# Substitutions in a minibinder against a Clostridiaceae ATP-cone protein

The target is an ATP-cone domain-containing protein from Clostridiaceae.

Target sequence: MKIIKKDGRIQDLEVEKIKNSIWGASKDSNTIINESDLKILTNRVIKIVTEIRGRDGITSSYEVQAIIIESLYKDGFKRIANAYLRY

Starting binder sequence: MSEELARILRKTILLEMINAGKAFSGEEEKDLSEEQKEAFEFFRDRFLDEEEKKILKKVMNDEDVSLKDLKKLDKKIHDRKVEYYEKKKNQ

Predicted structure:
């Protein structure tokens, strides 16, 4: 799966970057998230984006952001989700 | 799952219209709310047909929209954005 970055570059979607983005937001919000929850959230993000675009499709950073925010709210990580809303 | 997906698509549609509107217009960034409004209106007025505008209006007014209609509108915006950036990559 490919991803359109915010600056328009098209790259391979890297699962590790999604995980690191959530972990970074947890640090910015002073919320501790364990590795098990981080893995579950990351896998859910991948499952949802694949459902929307297909395994060989193209997503965007904005779509992935929307999925991360909704997944974080669903799991009760409101402080982390709000860190993504600082745009 | 379908309710969660609908919420995701509603958010994605709005964000992507703003982003695509900025990219296609080539406008310099301004403050966030003014820039978002201008980009949104640019995309709406230039690229959506009347049926698609009707669907968008329901999304904006927080009215019920079928998942099928949400997927349709999302695909229109997505395909235009992919086409744009693939064309730009080859310049």
């Amino acid at each position: 799966m490919k991803i359109i970055k915010k600056d328009g570059r098209i790259q391979d979607l890297e699962v590790e970057k999604i995980k690191n983005s959530i972990w970074g937001a947890s640090k910015d919000s002073n919320t501790i998230i364990n590795e098990s929850d981080l893995k579950i959230l990351t896998n859910r993000v991948i499952k949802i984006v694949t459902e929307i675009r297909g395994r060989d499709g193209i997503t965007s950073s904005y779509e992935v952001q929307a999925i991360i925010i909704e997944s974080l709210y669903k799991d009760g990580f409101k402080r982390i989700a709000n860190a993504y809303l600082r745009y | 799952m379908s309710e969660e997906l609908a919420r995701i698509l509603r958010k994605t549609i709005l964000l992507e219209m703003i982003n695509a509107g900025k990219a296609f217009s080539g406008e310099e960034e301004k403050d966030l709310s003014e820039e978002q409004k201008e980009a949104f209106e640019f995309f709406r007025d230039r690229f959506l047909d009347e049926e698609e505008k009707k669907i968008l209006k329901k999304v904006m007014n927080d009215e019920d929209v079928s998942l099928k209609d949400l997927k349709k509108l999302d695909k229109k915006i997505h395909d235009r954005k992919v086409e744009y950036y693939e064309k730009k990559k080859n310049q």

All structures and outcomes here were computed, not measured in an assay.

## Variant 1

Three binder residues changed: Ile8 to Gln, Glu16 to Gln and Asp74 to Gly. In helix 1, Ile8 had nestled against the target's Ile48, Ile67 and Glu70, and Glu16 had hydrogen-bonded to its Ser60. Asp74, in helix 4, had formed a salt bridge with target Arg53 while lying near the like-charged Glu63.

Predicted affinity was lower than for the starting design, and the binder could not be placed reliably. A polar amide may have suited the isoleucine patch poorly, but the three effects could not be separated.

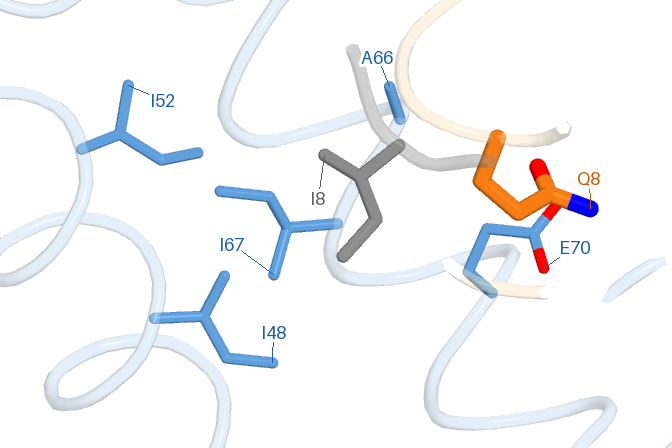
Ile8 to Gln, overlaid on the earlier design's pose near target Ile48, Ile67 and Glu70, with the old side chain gray, the new one orange and the target's residues blue. Each close-up shows one of several predicted models, with close polar atoms joined by dashes; the text counts only contacts that most of the models share.

## Variant 2

The binder's substitutions were Arg7 to His, Lys81 to Tyr and Val82 to Phe. Arg7, in helix 1, had paired with target Glu70. In helix 4, Lys81 had grazed target Ile4, Ser60 and Tyr62, while Val82 had rested on Ile58.

Predicted affinity decreased, and the binding arrangement became uncertain. A lost salt bridge or crowding at position 82 could have contributed.

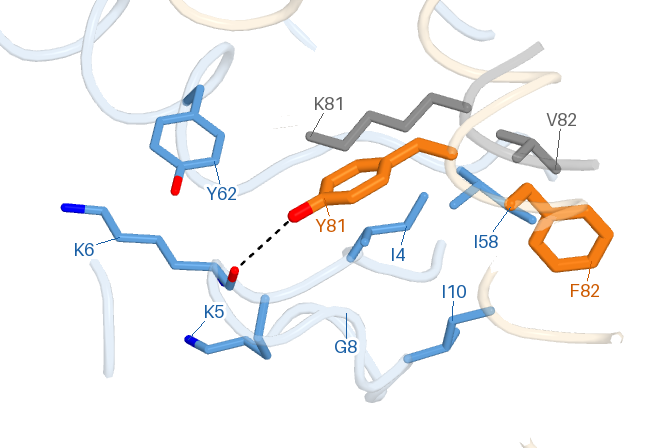
Val82 to Phe and Lys81 to Tyr, near target Ile4, Ile58 and Tyr62.

## Variant 3

This variant changed the binder's Leu15 to Asp, at a helix 1 site that had only brushed target Tyr62.

Predicted affinity was about the same, and the starting design was kept. Asp15 made no lasting contact. Binder Lys11 lost its packing with target Ala66 and Glu70, and Thr12 with Glu63, so the contacts did not explain the tolerance.

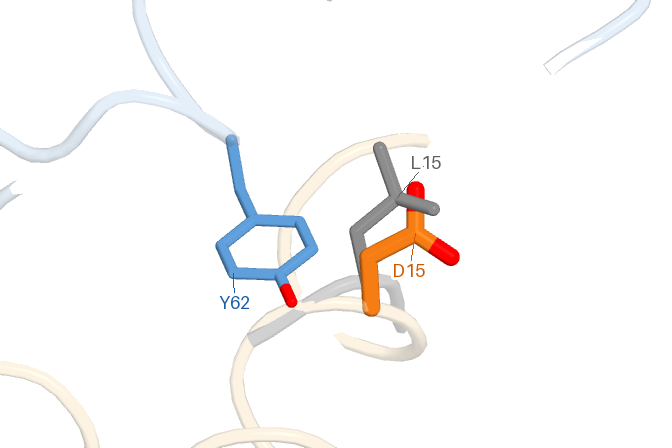
Leu15 to Asp, beside target Tyr62.

## Variant 4

A loop residue with no consistent target contact was changed: the binder's Leu32 to Phe.

There was little change in predicted affinity, and the substitution was dropped. Phe32 also stayed clear of the target, which probably explained the result, although binder Arg7 gained packing with target Glu70, and Glu16 with Tyr62.

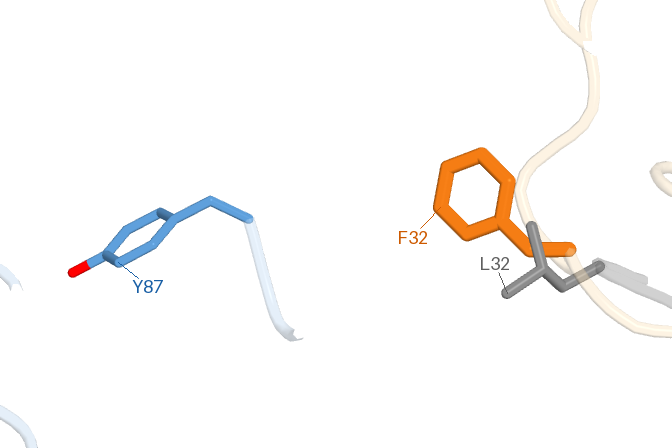
Leu32 to Phe, shown with target Tyr87.

## Variant 5

The binder's Arg7 to His was combined with His78 to Ser. Arg7 had supplied a salt bridge to target Glu70. His78, in helix 4, had leaned on target Arg53 and hydrogen-bonded to the backbone of Ile58.

The pair lowered predicted affinity and left no dependable model of the complex. Both replacements were shorter, so either might have fallen short of its partners.

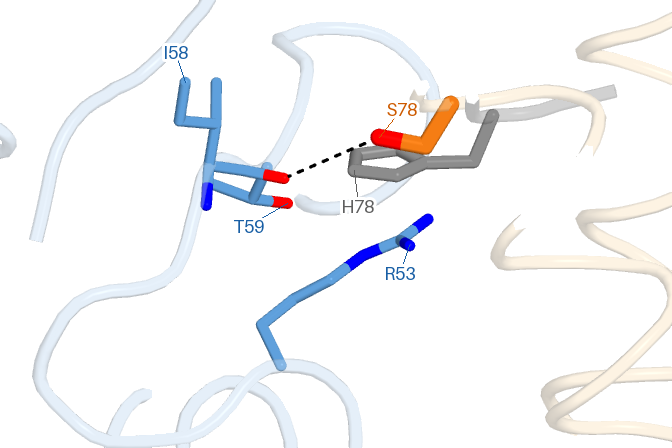
His78 to Ser, near target Arg53, Ile58 and Thr59.

## Variant 6

In helix 1 of the binder, the substitution was Leu9 to Tyr. The leucine had scarcely reached target Ile52.

Predicted affinity increased, making this the best design so far. Tyr9 settled against Ile52, and binder Arg7 added packing with target Glu70. The longer aromatic side chain probably covered hydrophobic surface that leucine had left open.

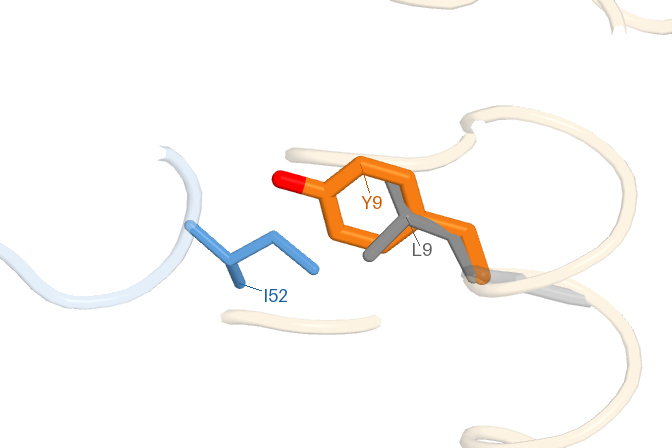
Leu9 to Tyr, beside target Ile52.

## Variant 7

Here the binder's His78 to Leu was tested alone. The histidine had lain against target Arg53 and formed a hydrogen bond with the Ile58 backbone.

Predicted affinity was lower than for the best design so far, and the binder's position became doubtful. Leucine's side chain cannot hydrogen-bond. Together with the earlier serine variant, this suggested that the site needed both the reach and the polarity of histidine.

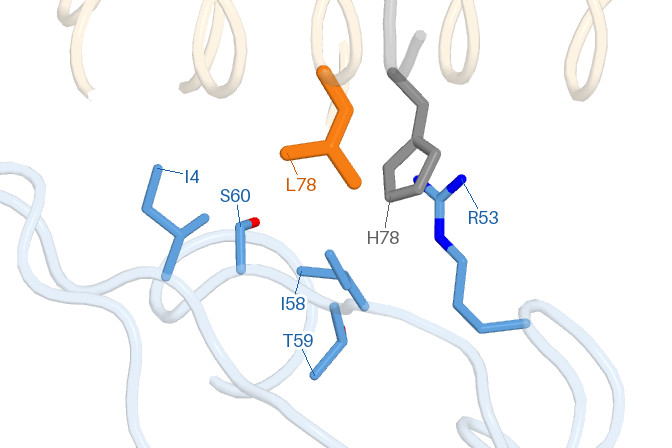
His78 to Leu, near target Arg53, Ile58, Thr59 and Ser60.

## Variant 8

Two conservative substitutions were made in the binder, Arg7 to Lys and Glu16 to Gln. Arg7 had both packed and formed a salt bridge with target Glu70, while Glu16 had hydrogen-bonded to Ser60.

Predicted affinity fell, with no trustworthy placement of the binder. Lysine kept the charge but lacked arginine's broad hydrogen-bonding tip, and glutamine removed a charge. Which mattered was unresolved.

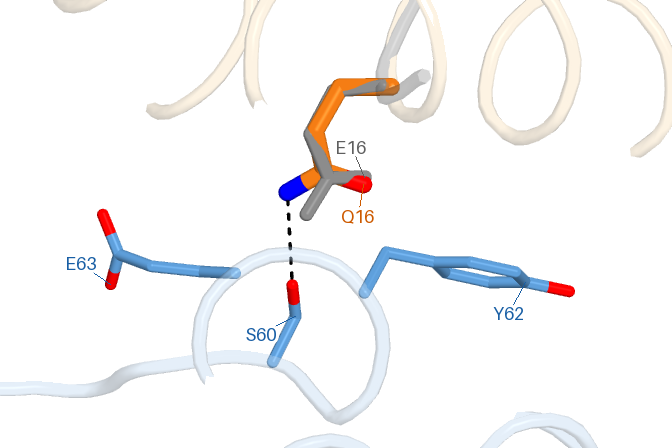
Glu16 to Gln, near target Ser60, Tyr62 and Glu63.

## Variant 9

The binder received Glu4 to Asn, Tyr9 to Ile and Tyr85 to Arg. Glu4, in helix 1, had lain against target Lys74 in a salt bridge, and Tyr9 had covered Ile52. Tyr85, in helix 4, had rested on the target's strand residues Ile4 and Gly8.

Predicted affinity was far lower, and no convincing complex emerged. Removing aromatic rings at two separate patches was a plausible cause, though the change at position 4 could also have contributed.

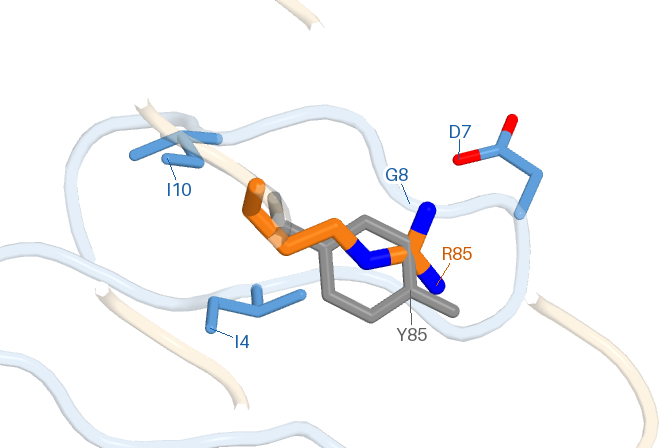
Tyr85 to Arg, near target Ile4, Asp7, Gly8 and Ile10.

## Variant 10

The binder's Lys81 to Tyr, previously part of variant 2, was tried alone. In the best design so far, Lys81 lay against target Ile4.

Predicted affinity was higher, and Tyr81 was carried forward. It contacted target Ile4, Ser60 and Tyr62, while binder His78 gained packing with Thr59, and Val82 with Ile4. A broad ring probably filled this partly hydrophobic surface better than a flexible, charged chain. The loss in variant 2 thus more likely came from its other substitutions.

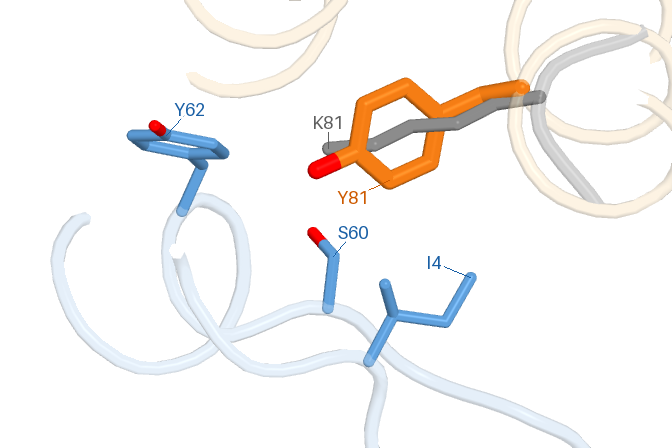
Lys81 to Tyr, among target Ile4, Ser60 and Tyr62.

## Variant 11

A helix 1 residue that had rested on target Ile52 was shortened: the binder's Leu5 to Val.

This decreased predicted affinity. Val5 made no sustained contact with the target, suggesting that hydrophobicity was insufficient without leucine's reach.

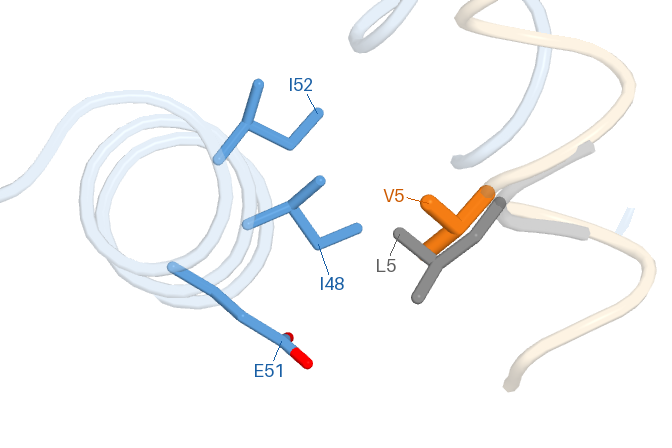
Leu5 to Val, near target Ile48, Glu51 and Ile52.

## Variant 12

The binder's Leu5 to Gln was paired with Tyr85 to Ala. Leu5 had contacted target Ile52, and Tyr85 had covered Ile4 and Gly8.

Predicted affinity was lower. Gln5 hydrogen-bonded to target Glu51, and Ala85 touched Ile4 and Ile10. Binder Lys88 reached target Gly8 and hydrogen-bonded to the Asp7 backbone. These new contacts apparently did not compensate for removing the leucine and the aromatic ring together.

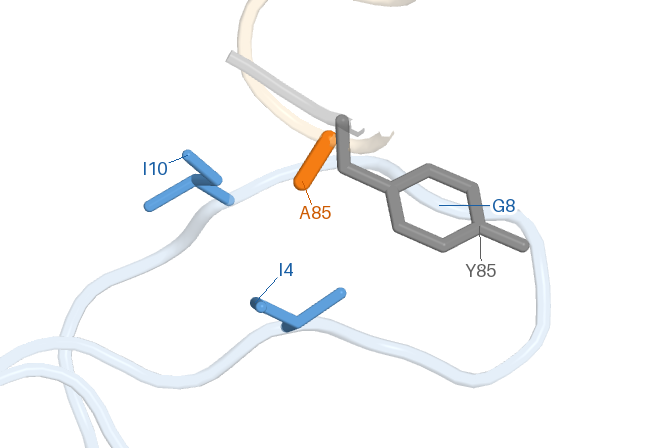
Tyr85 to Ala, near target Ile4, Gly8 and Ile10.

## Variant 13

The binder's substitutions were Asn19 to Gly and Asp74 to Leu. Asn19, in helix 1, had lain against target Tyr62 and hydrogen-bonded to it. Asp74 had paired with target Arg53, close to the negative Glu63.

Predicted affinity increased, and both were kept. Gly19 only skimmed Tyr62, and Leu74 made marginal contact with Arg53 and Glu63. Binder Lys11 gained packing with target Ile69, and Glu16 with Tyr62. Relief of charge repulsion, extra room beside Tyr62, or both may have outweighed the lost polar bonds.

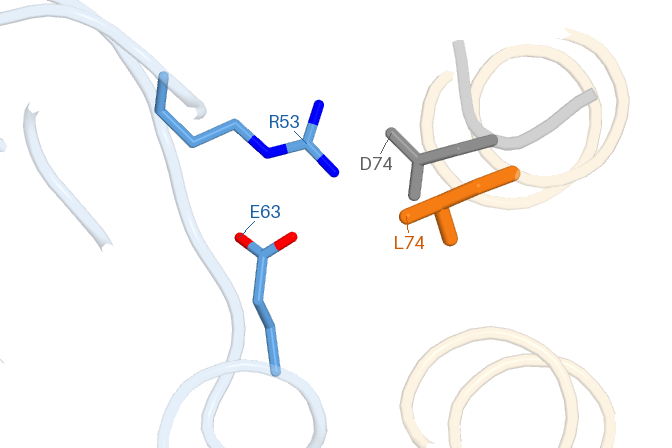
Asp74 to Leu, near target Arg53 and Glu63.

## Variant 14

Two acidic binder residues changed, Glu4 to Val and Glu16 to Met. Glu4 had formed a salt bridge with target Lys74. Glu16 had hydrogen-bonded to target Ser60 and leaned on Tyr62.

With higher predicted affinity, this became the best design so far. Val4 lay against Lys74, and Met16 against Ser60 and Tyr62. Nonpolar contact with a lysine's carbon chain or a tyrosine ring may have been worth more than the polar bonds, though the pair did not show which site gained.

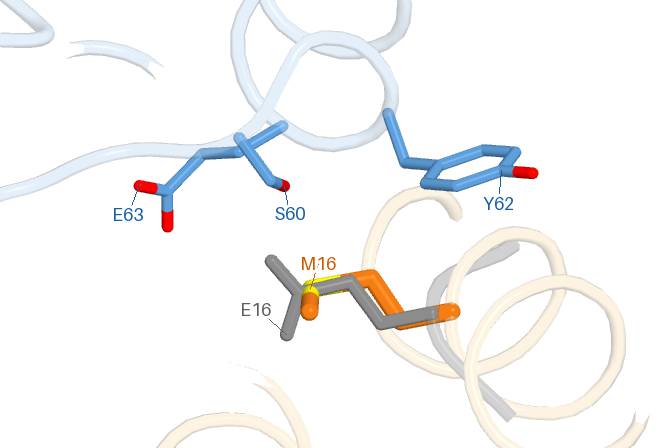
Glu16 to Met, near target Ser60, Tyr62 and Glu63.

## Variant 15

The single binder substitution was Gly19 to Val, where glycine had been in faint contact with target Tyr62.

Predicted affinity dropped sharply, and the binder had no well-defined placement. Asparagine had been accommodated here earlier, so the likely problem was valine's branching next to the backbone, which could have crowded Tyr62.

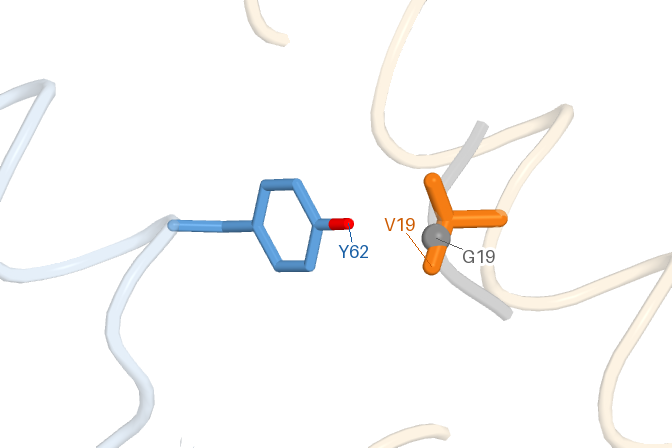
Gly19 to Val, beside target Tyr62.

## Variant 16

This variant combined the binder's Leu15 to Ile and Val82 to Ala. By now Leu15 lay against target Tyr62 and Gln65, and Val82 against Ile4 and Ile58.

Predicted affinity was much lower, and the modelled arrangement was unreliable. Alanine probably left a gap between the target's isoleucines, while branching at position 15 may have disturbed helix 1. Neither effect was isolated.

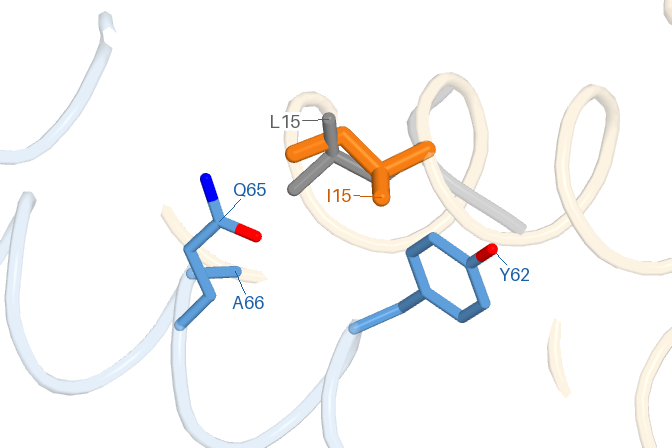
Leu15 to Ile, overlaid on the earlier design's pose near target Tyr62, Gln65 and Ala66.

## Variant 17

Two binder leucines were replaced, Leu5 to Ile and Leu15 to Met. Leu5 had contacted target Ile52, and Leu15 had contacted Tyr62 and Gln65.

A large decrease in predicted affinity followed, and the binder shifted. Ile5 now met target Glu70 and Lys74, while Met15 retained only Tyr62. Binder Val4 moved from target Lys74 to Tyr73, Ile8 gained Ile69 and Tyr73, and Arg7 lost both its packing and its salt bridge with Glu70. Side-chain shape, beyond hydrophobicity alone, seemed to set the position of helix 1.

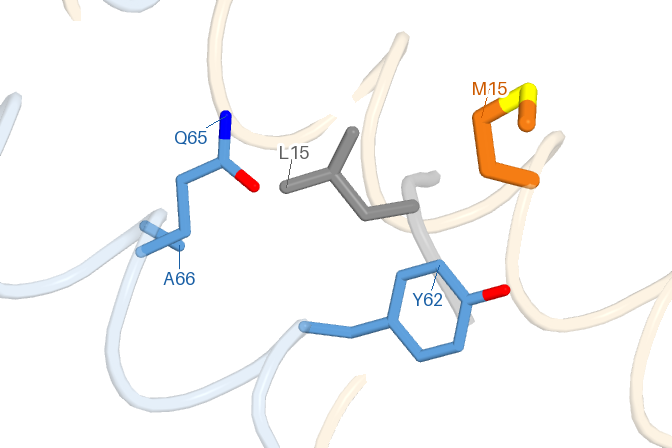
Leu15 to Met, near target Tyr62, Gln65 and Ala66.

## Variant 18

The binder received Val4 to Phe, Lys11 to Arg and Lys89 to Ala. Val4 had touched target Lys74. Lys11, also in helix 1, had stretched across Ala66, Ile69 and Glu70, forming a salt bridge with the last. Lys89, in helix 4, had rested on target Ile10.

Predicted affinity rose, and all three were carried forward. Phe4 reached target Ile48, Glu70, Ser71 and Lys74. Arg11 preserved lysine's contacts, Ala89 only grazed Ile10, and binder Leu15 gained target Ala66. The ring's wider coverage was a plausible source of the gain, but it was not tested alone.

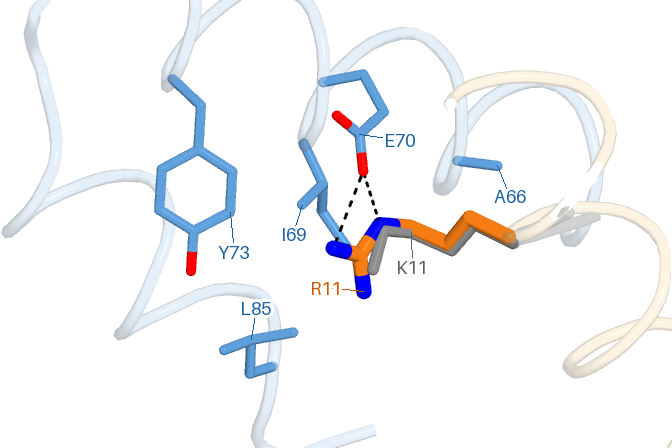
Lys11 to Arg, near target Ala66, Ile69 and Glu70.

## Variant 19

The binder's Met16 to Glu restored the starting residue. Methionine had lain against target Ser60 and Tyr62.

Predicted affinity was essentially unchanged, so Met16 stayed. Glu16 regained the Ser60 hydrogen bond and kept contact with Tyr62. Binder His78 picked up target Thr59, and Glu86 picked up Ile58. Either chemistry seemed acceptable here, hinting that the gain in variant 14 owed more to position 4.

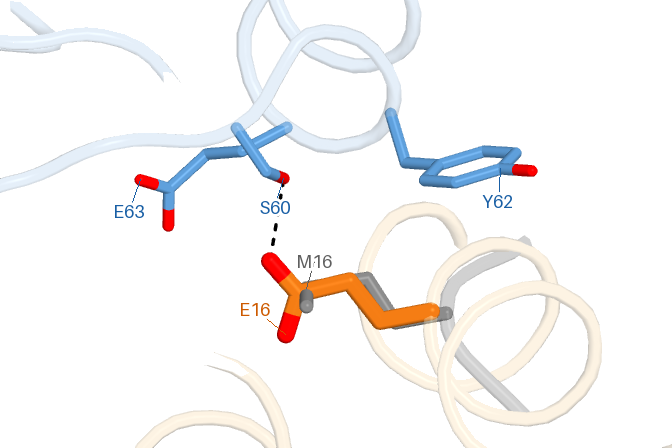
Met16 to Glu, near target Ser60, Tyr62 and Glu63.

## The final design

Variant 18 was the best overall, with a confidently modelled interface and far higher predicted affinity than the start. It carried Glu4 to Phe, Leu9 to Tyr, Lys11 to Arg, Glu16 to Met, Asn19 to Gly, Asp74 to Leu, Lys81 to Tyr and Lys89 to Ala.

Final binder sequence: MSEFLARIYRRTILLMMIGAGKAFSGEEEKDLSEEQKEAFEFFRDRFLDEEEKKILKKVMNDEDVSLKDLKKLLKKIHDRYVEYYEKKANQ

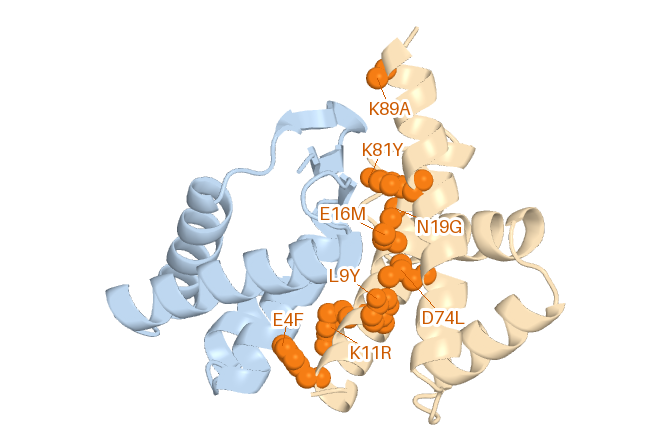
The whole final complex, with the target pale blue, the binder pale orange and side chains that differ from the start as orange spheres.

## What this target wants from a binder

Along helix 1, the predictions favored large nonpolar side chains against the target's helices: binder Phe4 by target Ile48, Ser71 and Lys74, and Ile8 by Ile48 and Ile67. Binder Arg7 and Arg11 supplied positive charge to target Glu70, while Thr12 met Glu63 and Leu15 met Tyr62, Gln65 and Ala66. Position 16 accepted methionine or glutamate. Single substitutions favored Tyr9 over leucine and Leu5 over valine, both near target Ile52, although neither was among the final model's main contacts.

Along helix 4, they favored binder His78 for hydrogen bonds to target Arg53 and the Ile58 backbone, and an aromatic Tyr81 across Ile4, Ser60 and Tyr62. Binder Val82 and Tyr85 completed the nonpolar cover over target Ile4, Gly8 and Ile58. Position 74 did not need its salt bridge, and an uncharged residue there avoided repulsion from target Glu63.

The clearest substitutions to avoid in the binder were valine at 5 or 19 and leucine at 78, each of which lowered predicted affinity alone. Replacing Arg7, Ile8, Val82 or Tyr85, or altering Leu15 once it was well seated, was also disfavored, but only in combinations that left individual effects uncertain.